# Shaping a minibinder around an aromatic strand

A phenylalanine sits beside a tryptophan on an accessible strand of our target, a RING-CH-type domain-containing protein from Bacteria candidate phyla. Facing it is an 83-residue minibinder. Every structure and binding effect described here comes from computation, not from measurement.

Target sequence: MNLDRIRAAVREKLDSGDLPPEKCLITWFGPGSGQLCVVCERVIAAADIECECEHPRGGLMRFHQACFAAWDEARQDMAPA

Starting binder: GKRKVKKIKVPYKDGTITIEYVEDEETGRPLIRVVIYGLPSKKELRRAFDKFAKLVGDLLPESLIEAAFETVWKIVERRRRAQ

Co-folded model of the target and the binder:
Amino acid sequence: MNLDRIRAAVREKLDSGDLPPEKCLITWFGPGSGQLCVVCERVIAAADIECECEHPRGGLMRFHQACFAAWDEARQDMAPA
Amino acid sequence: GKRKVKKIKVPYKDGTITIEYVEDEETGRPLIRVVIYGLPSKKELRRAFDKFAKLVGDLLPESLIEAAFETVWKIVERRRRAQ
């Protein structure tokens, strides 16, 4: 999925409340778990890198690298402090 | 939960960089945690990751370590530009 579609999905989910705007408490990086990315809703394959976010409201969120970066950028615009 | 395997804490000019190798207890998957206080330069971040890579040796794939570095640098770079 290209970056523009990723950014659009992130914005849509932030606006709907499906994704929270707060910063992760803890973030881990690892090989894909085979579970779904919270942004694009596609599997994070073992060959991909997974960003895992322990979030105060969202619980454990799993992202492709590009999806995580897009979420982190967009959420800062909504909750800069 | 996560089981701690290796940890390094690297001081730099304006703070600290902590990098941990943990294992996901449920899946056995290796995971890297990065915690940064302050806003390091790319060189300072690279130095911390190089020390981490030396510490863990062949316990973790180099590609995972590099992906973590790249992702973290993208975040730090964005925050430095916003300052």
């Amino acid at each position: 999925m290209n970056l523009d579609r990723i950014r659009a999905a992130v914005r849509e989910k932030l606006d709907s409340g499906d994704l929270p705007p707060e910063k992760c408490l803890i973030t881990w990086f690892g090989p894909g778990s085979g579970q779904l990315c919270v942004v694009c809703e596609r599997v994070i394959a073992a060959a991909d890198i997974e960003c895992e976010c322990e979030h105060p409201r969202g619980g454990l969120m799993r992202f492709h690298q590009a999806c995580f970066a897009a979420w982190d950028e967009a959420r800062q615009d909504m909750a800069p402090a | 939960g996560k089981r701690k395997v290796k940890k390094i804490k690297v001081p730099y000019k304006d703070g600290t960089i902590t990098i941990e190798y943990v294992e996901d207890e449920e899946t056995g998957r290796p995971l890297i945690r990065v915690v940064i206080y302050g806003l390091p330069s790319k060189k300072e971040l690279r130095r911390a990751f190089d020390k981490f890579a030396k510490l863990v040796g062949d316990l973790l794939p180099e590609s995972l370590i590099e992906a973590a570095f790249e992702t973290v640098w993208k975040i730090v770079e964005r925050r430095r530009r916003a300052q």

At the start, the binder's third strand pairs with the target backbone at F29, while its second helix covers that residue's ring and reaches a target helix. Each trial alters the working design, meaning the best so far, and is compared with it.

## 1. What happens when an arginine on the pairing strand shrinks?

R33A outperforms the starting design in silico and is carried forward. The binder's arginine lay against target I26 and W28, whereas alanine only grazes T27 and W28. Contacts alone don't explain the gain, though a long, charged side chain may be costly to hold against these nonpolar residues.

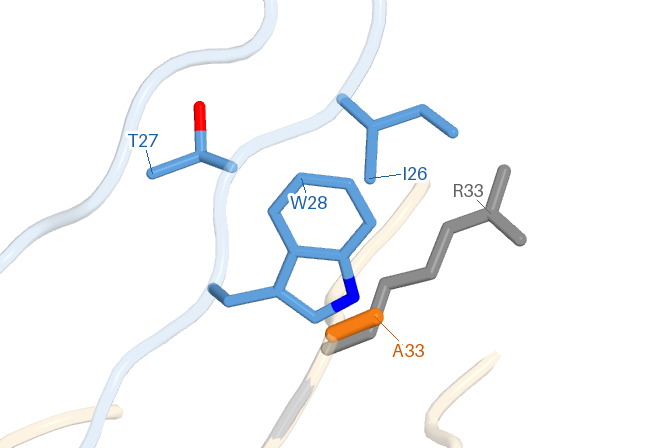
R33A beside target I26, T27 and W28, with the old side chain gray, the new one orange and the target's residues blue. Here and below, any dashes link polar atoms that lie close in one sampled model; the text follows the consensus of the predictions, so the two can differ.

## 2. How does methionine compare with leucine on that strand?

L31M scores about level with the working design, so leucine stays. Leucine rests on target W28, and the longer methionine also reaches F29, G30 and E52. Among other shifts, binder K2 gains a salt bridge to target E52 while binder R29 loses one to E50, so gains and losses may cancel.

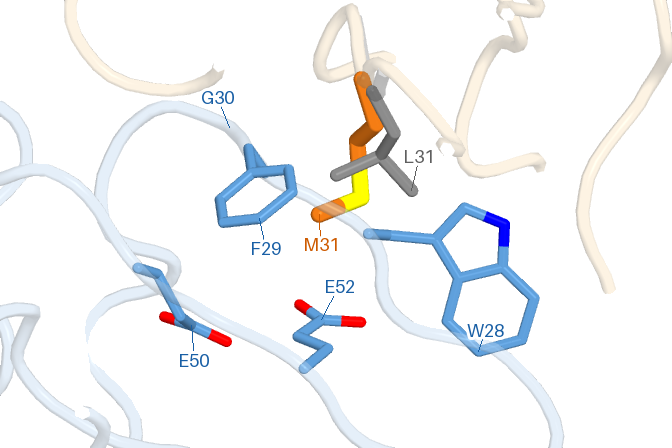
L31M with target W28, F29, G30, E50 and E52.

## 3. What does tryptophan do near the end of the second helix?

R79W scores far below the working design and is dropped. The binder's arginine sat near target R75, another positive charge. Tryptophan removes that pairing but merely brushes target Q76, which probably leaves a large ring with little to cover it.

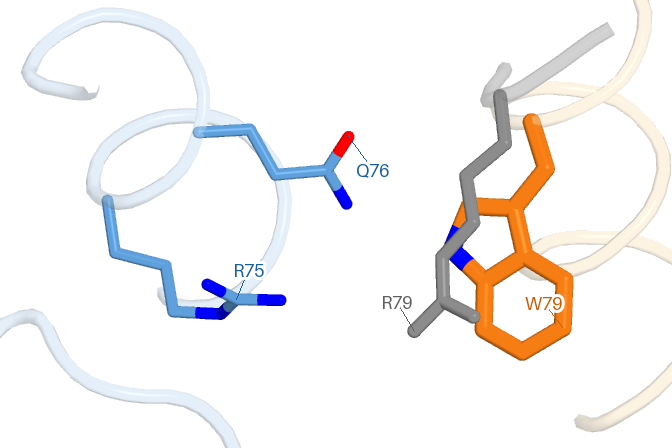
R79W near target R75 and Q76.

## 4. What if one lysine is removed and another introduced?

Together, K2I and L64K underperform heavily in silico, and neither is kept. K2, on the binder's first strand, lay against target W28, and L64, on its second helix, against G30 and P31. The variant cannot be placed reliably on the target. Burying a charge at position 64 is a plausible cause, but the changes are not tested separately.

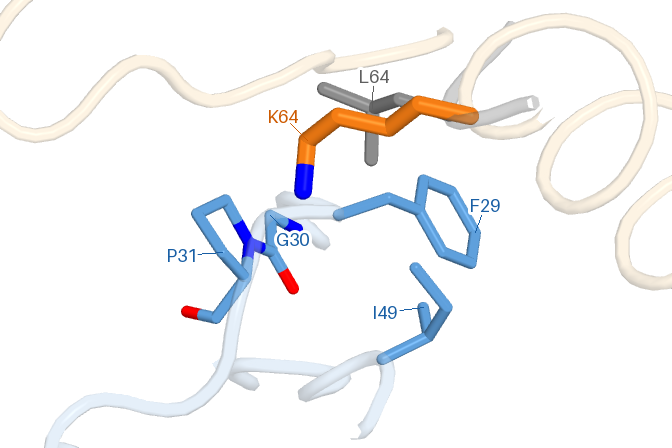
L64K overlaid on the earlier design's pose, with target F29, G30, P31 and I49.

## 5. Does it matter which positive residue occupies position 2?

K2R scores above the working design and becomes part of it. Arginine keeps the lysine's contact with target W28 and adds a salt bridge to E52, despite approaching the target's positive R62. Its flat, charged tip suits a spot that is both aromatic and acidic. Elsewhere, binder V34 gains a backbone hydrogen bond to target T27, extending the strand pairing.

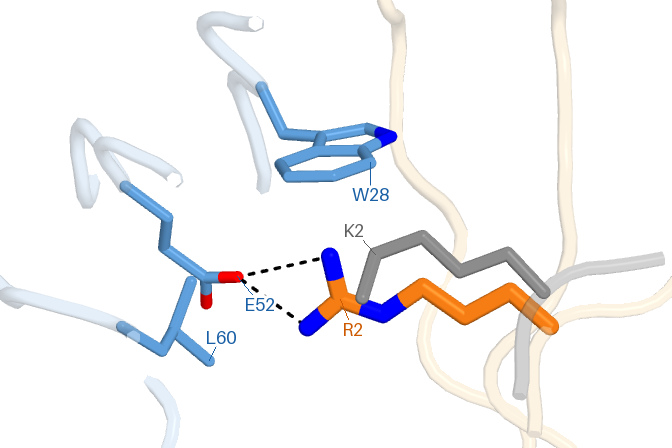
K2R with target W28, E52 and L60.

## 6. What does serine do at the start of the chain?

G1S makes no clear difference in silico, and glycine remains. Neither residue holds a lasting contact with the target from this loop position.

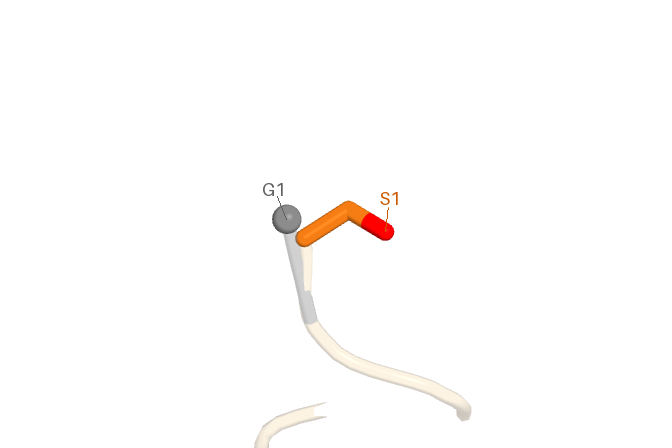
G1S, with no target residue near enough to draw.

## 7. What happens when neighboring helix alanines grow?

With A67Q and A68L, the binder scores far below the working design, so both alanines stay. Position 67 still meets target I49, and position 68 still meets F29. Some contacts appear elsewhere, but binder V34 loses both its backbone bond to target T27 and its contact with F29. The added bulk may pry the strands apart, though neither change can be singled out.

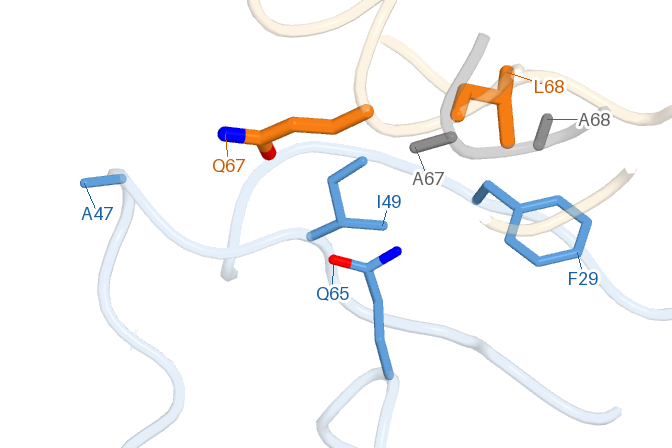
A67Q and A68L with target F29, A47, I49 and Q65.

## 8. How does methionine at position 31 fare alongside R2?

This time L31M underperforms the working design in silico and is set aside. As before, it extends leucine's contact with target W28 to F29, G30 and E52, so its own contacts don't explain the different result. Perhaps the E52 salt bridge it encouraged earlier offset a cost, which shows now that binder R2 already supplies that bridge.

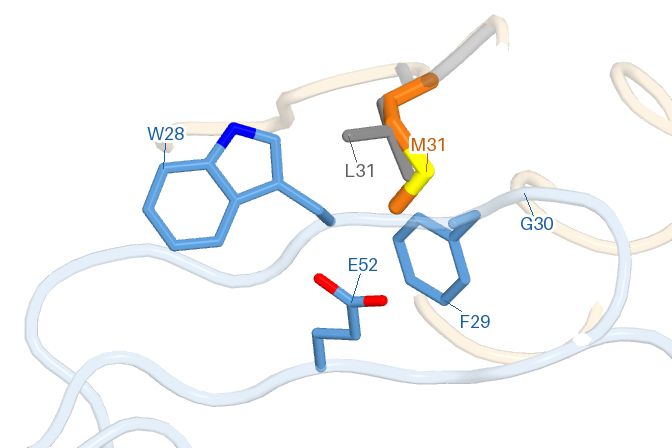
L31M beside target W28, F29, G30 and E52.

## 9. What comes of adding a hydroxyl and trimming an arginine?

A67S with R78A roughly ties the working design, and the pair is not adopted. Serine touches target I49 as alanine did. Position 78 gives up its hold on target E73 and Q76, now just skimming the latter. New contacts may compensate, including binder K74 against target A69 and a salt bridge from binder R79 to target D72.

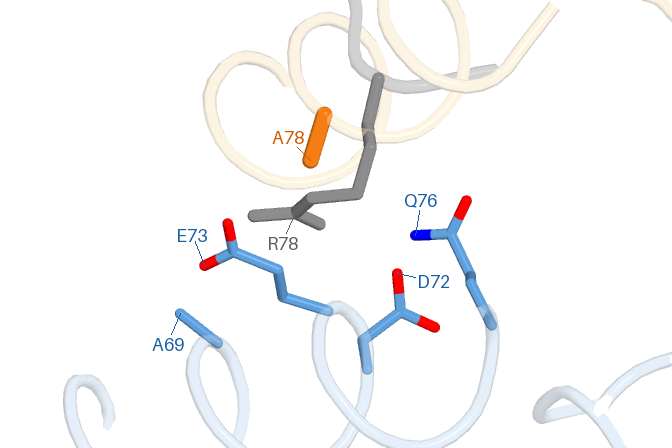
R78A with target A69, D72, E73 and Q76.

## 10. What if two leucines become isoleucine and lysine?

L31I plus L64K scores far below the working design, which keeps both leucines. Binder L31 lay on target W28, and L64 on F29 and G30, but the variant has no dependable predicted placement. Both trials containing L64K end this way, suggesting that this nonpolar patch resists a charge, although L64K is never tried alone.

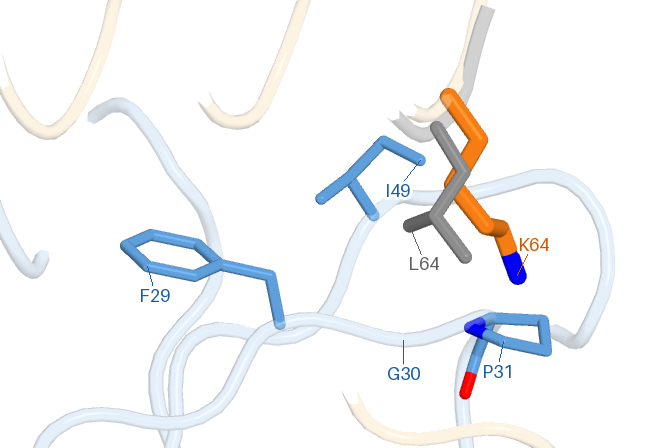
L64K superimposed on the earlier design's pose, with target F29, G30, P31 and I49.

## 11. How do valines behave in the pairing strand?

L31V and I32V together underperform by a wide margin in silico and are discarded. Position 31 keeps target W28 and adds F29, while position 32 retains its backbone hydrogen bond to F29. These contacts don't account for the drop. The shorter side chains might leave looser packing, possibly within the binder itself.

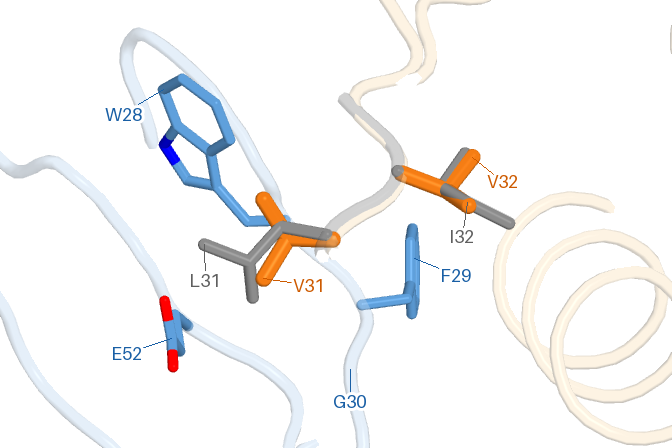
L31V and I32V with target W28, F29, G30 and E52.

## 12. What do methionine and lysine do opposite the target helix?

The pair I75M and R78K outperforms the working design in silico, and both changes are carried forward. Binder M75 keeps isoleucine's contacts with target F68 and D72 and adds a hydrogen bond, involving backbone, with Q76. Binder K78 stays against target E73 and Q76 and gains a salt bridge to D77.

A flexible nonpolar chain and a positive charge seem well matched to this aromatic and acidic helix face. Either change, or both, could be responsible.

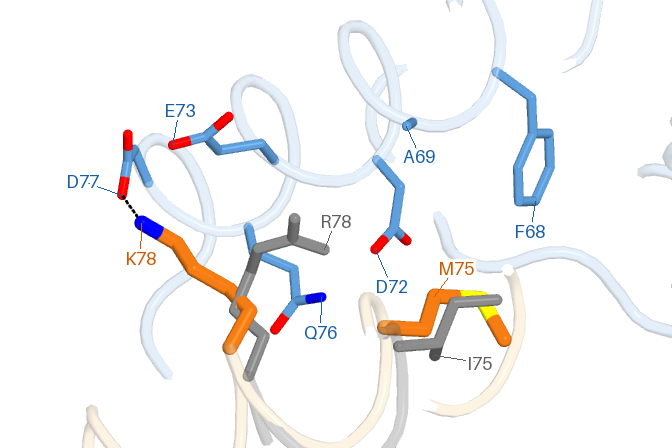
I75M and R78K with target F68, A69, D72, E73, Q76 and D77.

## 13. What if a third-strand tyrosine turns acidic?

Y37E scores about the same as the working design and is not kept. Although it sits on the binder's pairing strand, position 37 makes no consistent target contact with either side chain.

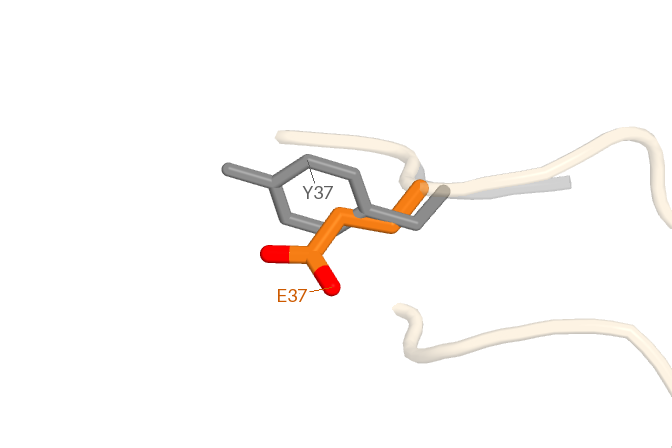
Y37E, with no target residue within drawing range.

## 14. Does reversing a charge on the first strand matter?

K7E leaves the computed result essentially unchanged, so lysine stays. Neither residue engages the target steadily, which probably explains the indifference to charge here.

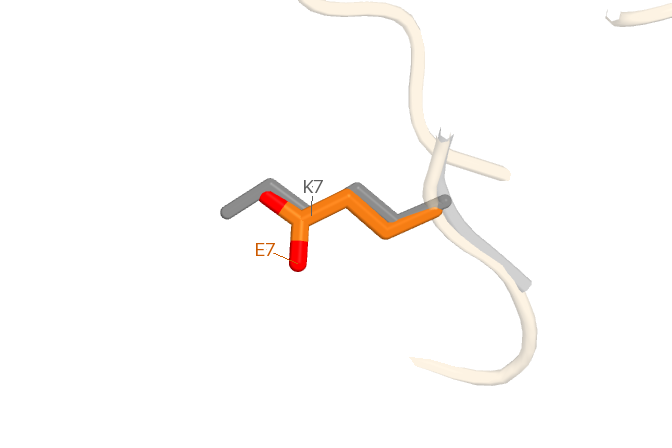
K7E, with no target residue close enough to show.

## 15. How does histidine compare with threonine in the second helix?

T71H falls far below the working design in silico, and threonine is retained. Both residues touch target F29 and F68, but histidine loses the hydrogen bond to Q65. Binder V34 also lets go of target T27 and F29, and binder R2 leaves W28 while gaining a salt bridge to E54. The ring is probably too large for this spot and shifts the wider interface.

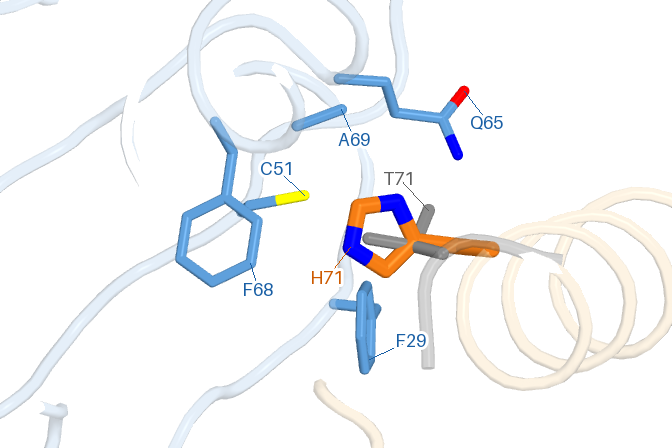
T71H with target F29, C51, Q65, F68 and A69.

## 16. What happens with alanine at position 2?

R2A scores below the working design, so arginine stays. Alanine has no lasting target contact, giving up both the packing against W28 and the salt bridge to E52. Those interactions appear to outweigh any repulsion between the arginine and target R62.

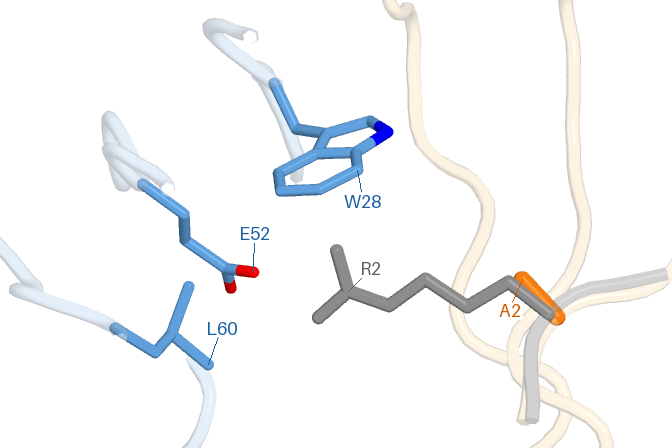
R2A with target W28, E52 and L60.

## The resulting design

The best design overall comes from trial 12 and carries K2R, R33A, I75M and R78K. It scores far above the start, and its interface is predicted with confidence.

Final binder: GRRKVKKIKVPYKDGTITIEYVEDEETGRPLIAVVIYGLPSKKELRRAFDKFAKLVGDLLPESLIEAAFETVWKMVEKRRRAQ

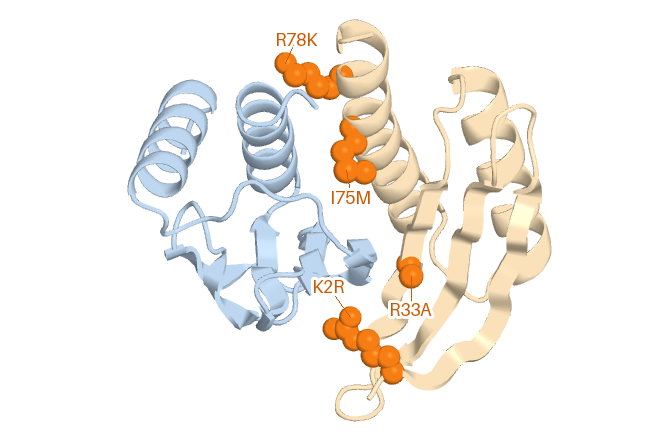
The final complex, with the target pale blue, the binder pale orange and the side chains that differ from the start as orange spheres.

## What this target wants from a binder

The predictions favor a paired strand, with backbone hydrogen bonds from binder I32 to target F29 and from binder V34 to target T27. Target F29 is surrounded by the binder's V34, L64, A68, T71 and V72. This region suits nonpolar side chains, small residues at 67 and 68, and a compact threonine at 71 that also bonds to target Q65.

Around target W28, the models prefer alanine to arginine at binder position 33, and arginine to lysine or alanine at position 2. Binder R2 and R29 meet target E52, with R29 also reaching E50. Along the target helix, the favored combination is binder M75 against F68 and binder K78 beside D77.

The predictions argue against extra bulk at binder position 71 or at 67 and 68 together, tryptophan at 79, paired valines at 31 and 32, and probably lysine at 64. No variant that replaces L31 improves on leucine, and the changes tried away from the interface, at 1, 7 and 37, bring no computed benefit.